Side-chain requirements for a minibinder against an ESAT-6-like protein

A tryptophan set among helical leucines and alanines was the most distinctive residue of the site on the target, an ESAT-6-like protein from Actinomyces graevenitzii. Both helices of a 64-residue minibinder lay against it. All structures and binding effects described here were computed, and none was measured.

Target sequence: MIISANIDELESNSARASRLCGSIRADAQALDSALKALQSSWKGQAATQAAACEHEWAQAQNQVNTCLEHISLALGNAATTYSSTEAQVRSQFVMR

Starting binder sequence: MSEEEERERREREEKKAALEALAERLLERFEELRKAGGISKDDDKKIRNIIKFLEALVEAVRDL

This is the structural model for those sequences.
């Protein structure tokens, strides 16, 4: 019972984290679109500064997406490894 | 002050408010992700850096 509850808790946290990753990806794209909309609505120096902000966010999105992919894989691997095979757990498949 | 200029100013403020709301939601979701547990120290550090960047971005947009 206790071991089952721990596995269910790990899988529940993994599913929650996976949904958060998806929501973050969607919100990150929405933020980029909002920055583009802001820059297109403005003129002069404000439009230039909004474009610079969008450019910086677009670059940061690459790091966000890479980080989220790594987290999603790590959480999925941890849940699968924990419930699938004892040998793979013992093979020092280290999660970061 | 022309009617067009007033409309553009109002639209700019509305878009800034919408952008700030999006950024705040992102910050909340990143913090929830950190609290979910099971993420590595390296990934947590990356998320903290992204949070700092988002906070700076919001301040920069506020000043526009």
């Amino acid at each position: 019972m206790i071991i089952s509850a721990n596995i269910d808790e790990l899988e529940s946290n993994s599913a929650r984290a996976s949904r958060l990753c998806g929501s973050i990806r969607a919100d990150a794209q929405a933020l980029d679109s909002a920055l583009k909309a802001l820059q297109s609505s403005w003129k002069g120096q404000a439009a230039t500064q909004a474009a610079a902000c969008e450019h910086e966010w677009a670059q940061a999105q690459n790091q966000v997406n890479t980080c989220l992919e790594h987290i999603s894989l790590a959480l999925g691997n941890a849940a699968t490894t924990y419930s699938s095979t004892e040998a793979q757990v013992r093979s020092q498949f280290v999660m970061r | 002050m022309s009617e067009e200029e007033e409309r553009e100013r109002r639209e700019r403020e509305e878009k800034k408010a919408a952008l700030e709301a999006l950024a705040e939601r992102l910050l909340e979701r990143f913090e929830e992700l950190r609290k979910a547990g099971g993420i590595s120290k390296d990934d947590d550090k990356k998320i903290r850096n992204i949070i700092k960047f988002l906070e700076a971005l919001v301040e920069a947009v506020r000043d526009l």

Each variant was made from, and compared with, the parent sequence, meaning the best design up to that point. Substitutions always refer to the binder.

1. The variant with E32D and L57I scored far below the parent sequence. On the first helix, D32 still touched target L20. On the second, I57 stayed against target W57 but exchanged C53 for L35. These modest shifts did not explain so large a fall.

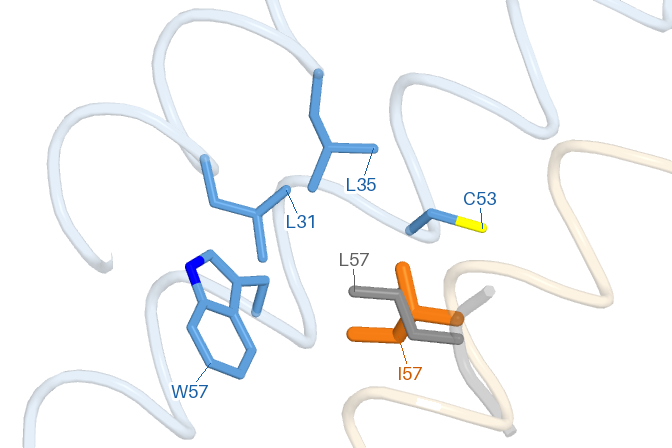
L57I beside target L31, L35, C53 and W57, with the old side chain gray, the new one orange and target residues blue. These views use one predicted model apiece and draw its polar contacts as dashes; a bond that most other predictions lack is treated as absent in the text.

2. Combining R12Y, L33F, S40W and D42E also scored far below the parent sequence, and the binder could not be placed reliably. Binder L33 had nestled among target A17, L20, C21, I24 and I71, where a ring may have been too bulky, although the other substitutions could have contributed.

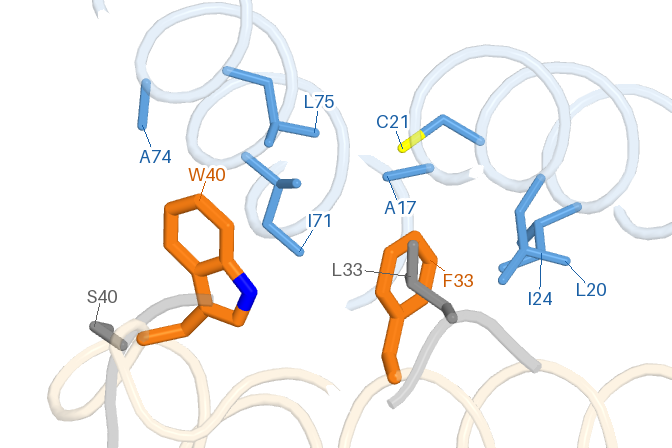
L33F and S40W with target A17, L20, C21, I24 and I71.

3. With R25S and F30Y, the design scored far below the parent sequence. Its binding geometry was uncertain. Serine could not reproduce the salt bridge from R25 to target D27, and tyrosine added a hydroxyl where F30 had met the nonpolar target residues I24 and V64.

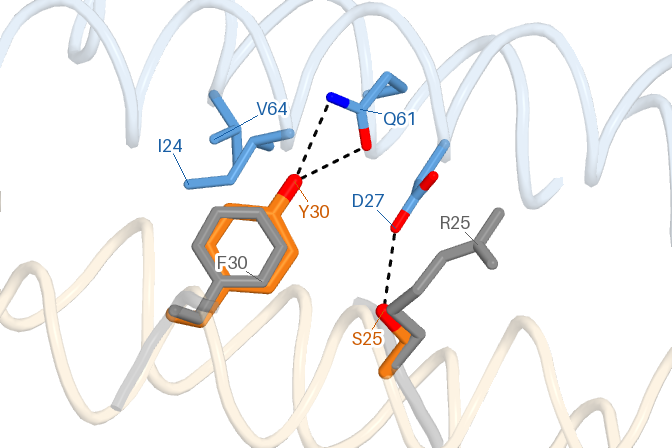
F30Y and R25S with target I24, D27, Q61 and V64.

4. D43Q alone scored far below the parent sequence. Early in the second helix, aspartate had hydrogen-bonded to target H70, whereas glutamine touched only I71. Binder L57 also lost target W57. The short carboxylate probably suited the histidine better than a longer, neutral amide.

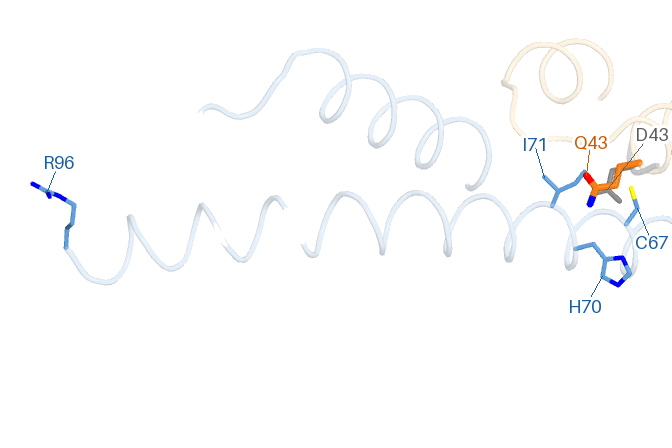
D43Q near target C67, H70 and I71.

5. Together, K15L, L33W, S40Y and D43E scored far below the parent sequence. No dependable arrangement of the complex emerged. Leucine lacked the amine through which K15 had hydrogen-bonded to target S41, and tryptophan may have crowded the patch around target C21, but neither effect was isolated.

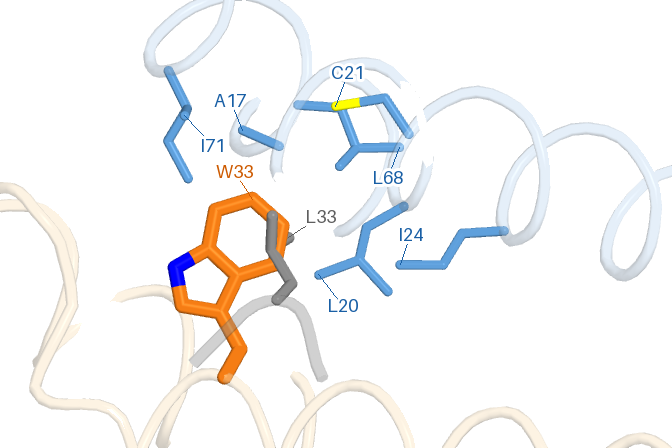
L33W among target A17, L20, C21, I24, L68 and I71.

6. The single substitution R12L scored far below the parent sequence. Leucine, early in the first helix, kept the contact with target W42 and added L38. However, binder L26 and L57 both lost target W57, and binder R29 lost target L20, suggesting that the local gain disturbed packing further along.

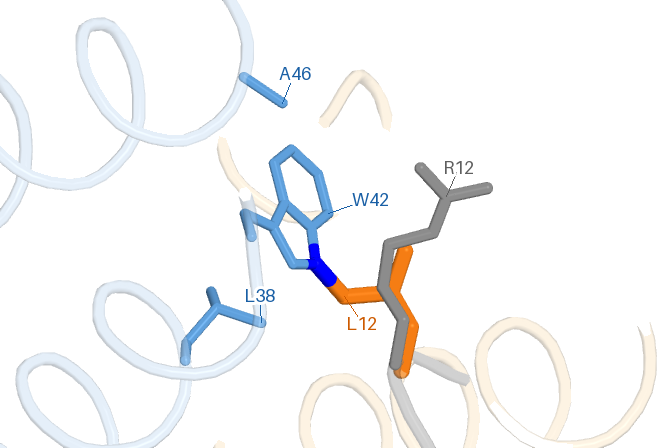
R12L beside target L38, W42 and A46.

7. A variant carrying L22M, R29T, F30V and L57V scored far below the parent sequence. Methionine added target A34, but threonine gave up target L20, S23 and the salt bridge to D27, which binder R25 also lost. V30 no longer reached target V64, and V57 traded target C53 for E56. The shorter side chains probably left the central interface underfilled.

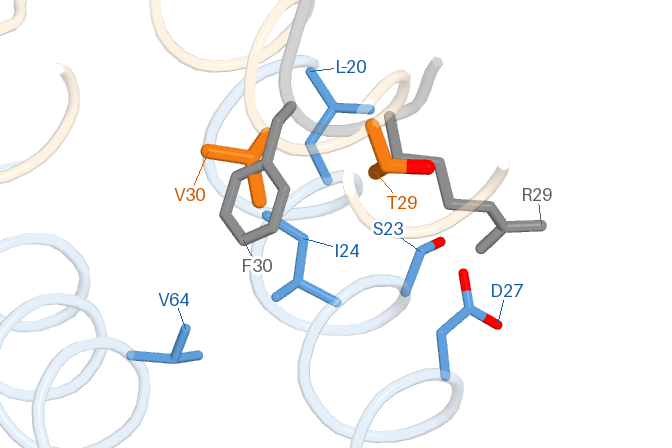
R29T and F30V with target L20, S23, I24, D27 and V64.

8. R29K, A36L, I50F and A60K jointly scored above the parent sequence and were carried forward. K29 preserved the salt bridge to target D27 and added a hydrogen bond to S23, while L36 reached target R16 and A17. On the second helix, F50 covered target Q63 and C67 as well as V64, and K60 formed a salt bridge with target E56. Broader packing and charge pairing plausibly helped, though no single substitution could be credited.

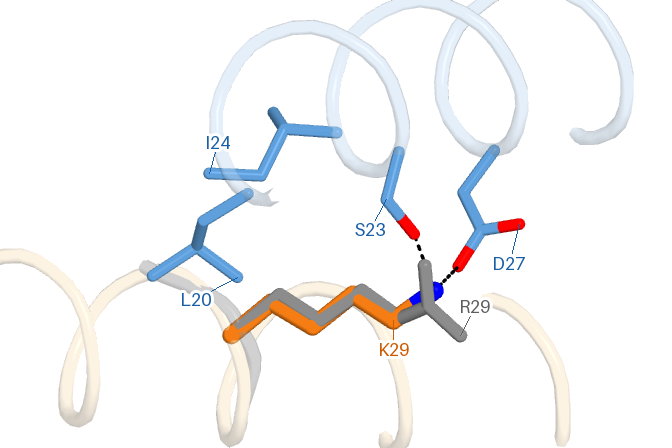
R29K beside target L20, S23, I24 and D27.

9. Pairing D43Q with L54F scored below the parent sequence. Phenylalanine retained target W57 and added L31, but glutamine again forfeited the hydrogen bond to target H70, and binder F50 lost target C67. The added packing apparently did not offset these losses.

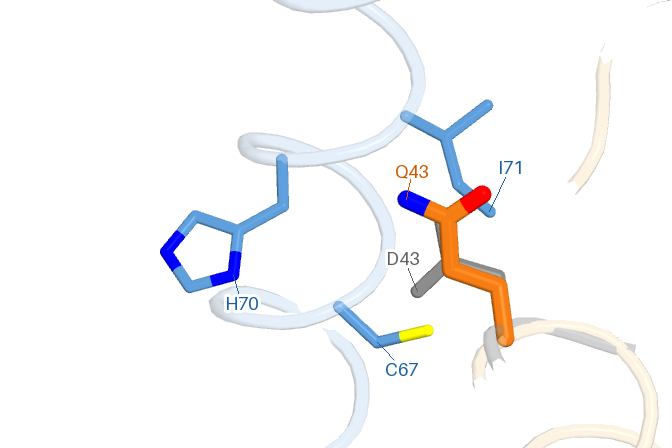
D43Q with target C67, H70 and I71.

10. When L19D, F50Y, L54Y and L64T were combined, the variant scored far below the parent sequence. Its position on the target was unresolved. All four put polar groups at hydrophobic contacts, and a charge may have been especially costly where L19 had met target L31, A34 and L35.

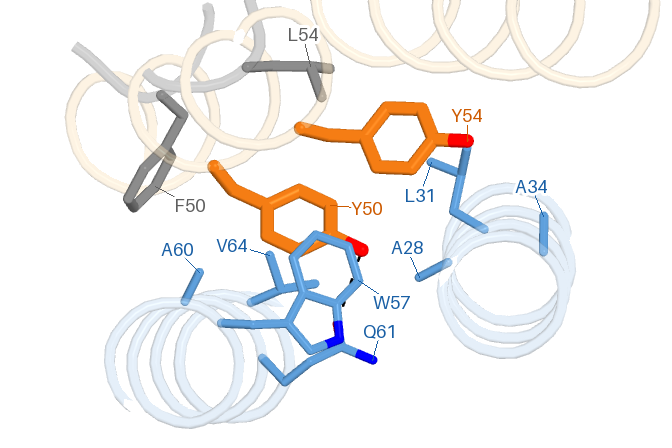
F50Y and L54Y with target L31, W57, A60 and V64.

11. L19R with R25F scored far below the parent sequence. R19 left target L31 and L35 to lie against A34 and L38, as might be expected of a charge avoiding burial. F25 could not form the salt bridge to target D27, and binder R12 and K16 both lost target W42.

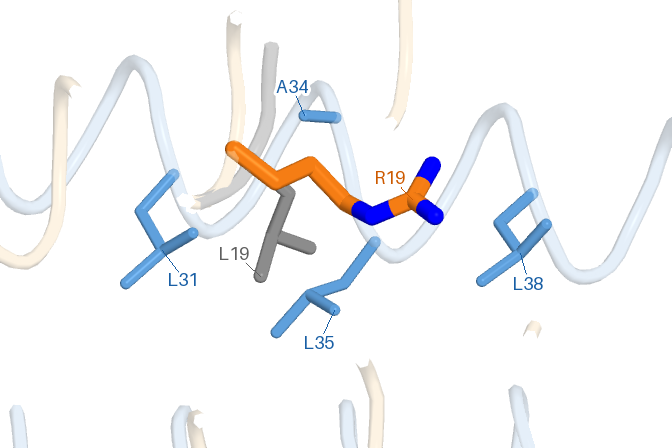
L19R near target L31, A34, L35 and L38.

12. On its own, L19V scored above the parent sequence and was retained. Valine met target L31, A34 and L35, just as leucine had. Binder K15 gained a hydrogen bond to the backbone of target A37, and binder L64 reached target L38, although binder L33 lost target I24. A smaller, still nonpolar side chain may have let the helices settle more comfortably.

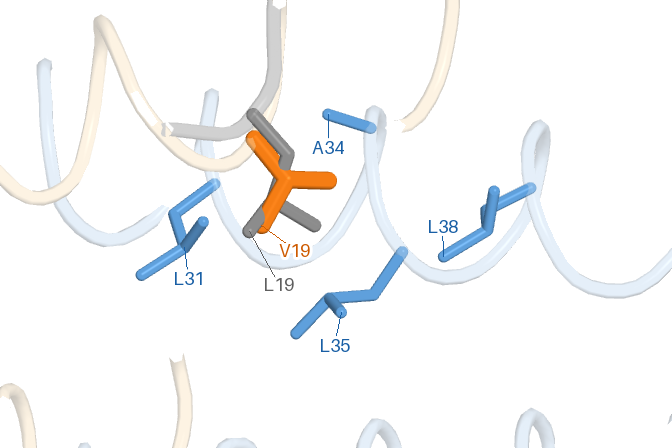
L19V near target L31, A34, L35 and L38.

13. The variant with L22I and G38V scored above the parent sequence and replaced it. I22 added target D27 to the existing contacts with A30 and L31. In the loop between the binder helices, glycine had only grazed target L75, whereas valine rested against both L75 and N13. Either gain in packing could have been responsible.

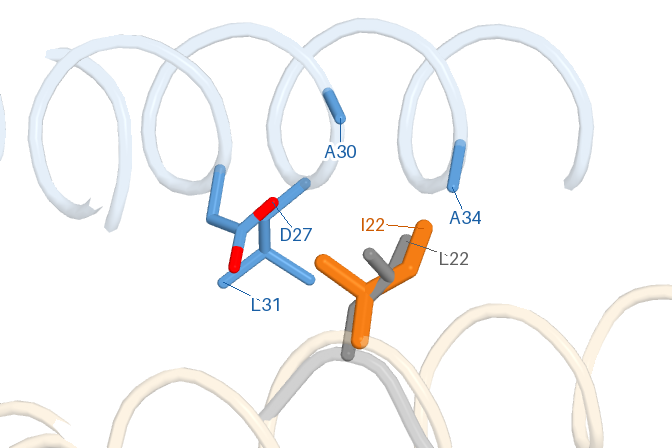
L22I beside target D27, A30, L31 and A34.

14. R9E, L27I, D43Q and I47A together scored about level with the parent sequence. Binder positions 9 and 27 made no lasting target contact, and I47 had only brushed target C67 and I71. Glutamine again lost the hydrogen bond to target H70; the contacts did not explain why this was now tolerated.

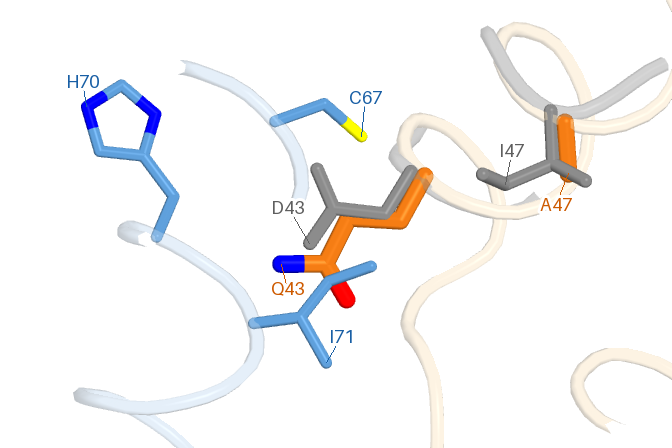
D43Q and I47A with target C67, H70 and I71.

15. With K16F, F30W, L36I and F50P, the design scored far below the parent sequence. F16 kept the same partners, W30 exchanged target V64 for C67 and L68, and I36 lacked the backbone hydrogen bond to target N13. P50 lost target V64 and C67 and, having no backbone amide hydrogen, may have distorted the second helix.

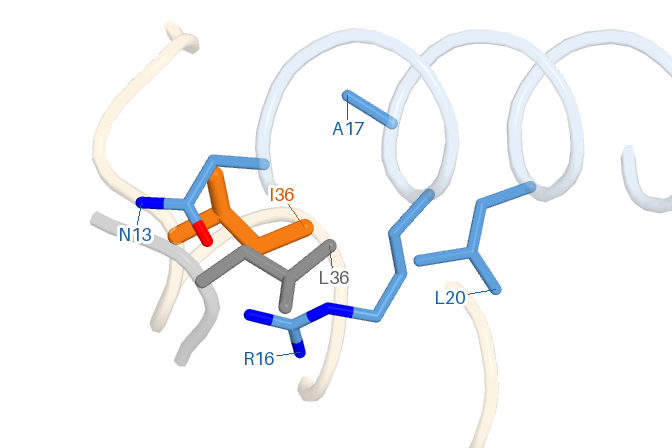
L36I beside target N13, R16, A17 and L20.

16. The pair F50H and V61I scored about the same as the parent sequence. Histidine kept target Q63 and V64 but lost C67, while I61 added target L35 and L38 to its contact with C53. The two effects may have been small or may have cancelled.

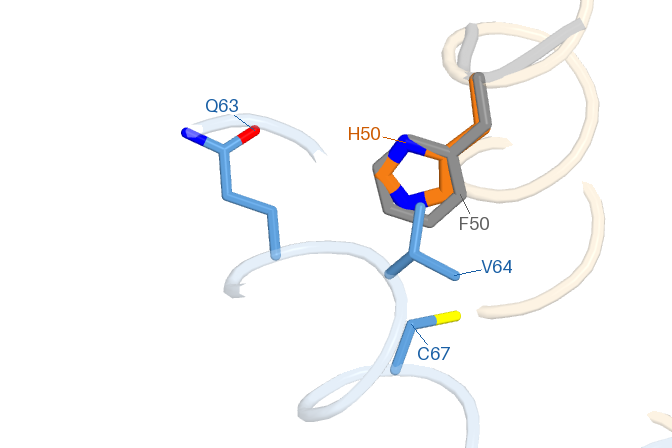
F50H with target Q63, V64 and C67.

The best design overall was variant 13, which carried L19V, L22I, R29K, A36L, G38V, I50F and A60K. It scored far above the starting design, and its interface was predicted with confidence.

Final binder sequence: MSEEEERERREREEKKAAVEAIAERLLEKFEELRKLGVISKDDDKKIRNFIKFLEALVEKVRDL

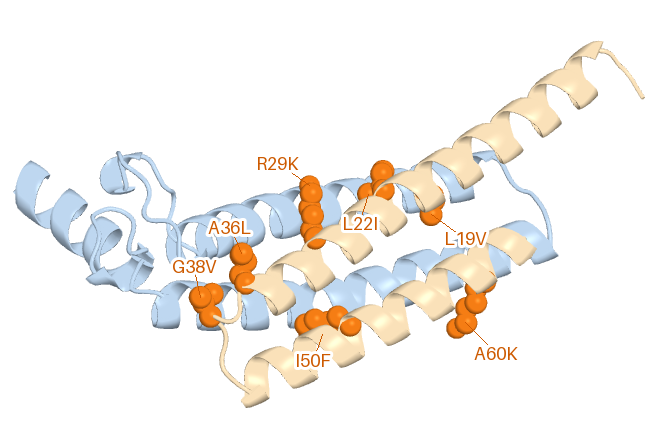
The final complex, with the target pale blue, the binder pale orange and side chains that differ from the start as orange spheres.

Overall, the predictions favored a long hydrophobic face with closely fitted side chains. Binder V19, I22, L26, F30 and L33 covered the target helix from A17 to L35, and valine at 19 was the only improvement isolated. Binder L26, F53, L54 and L57 surrounded target W57. Improved designs also had aliphatic residues at binder positions 36 and 38 and an aromatic ring at 50.

Along the edges, the predictions favored matched polar partners: basic binder residues at 25 and 29 for target D27, lysine at 60 for target E56, and binder R12, K15 and K16 around target S41 and W42. Aspartate at 43 suited target H70, although one combination tolerated its loss. Leucine at binder position 12 was disfavored on its own. Charge at 19, larger rings at 30, aromatics at 33, proline at 50 and loss of arginine at 25 also appeared best avoided, though each was seen only alongside other substitutions.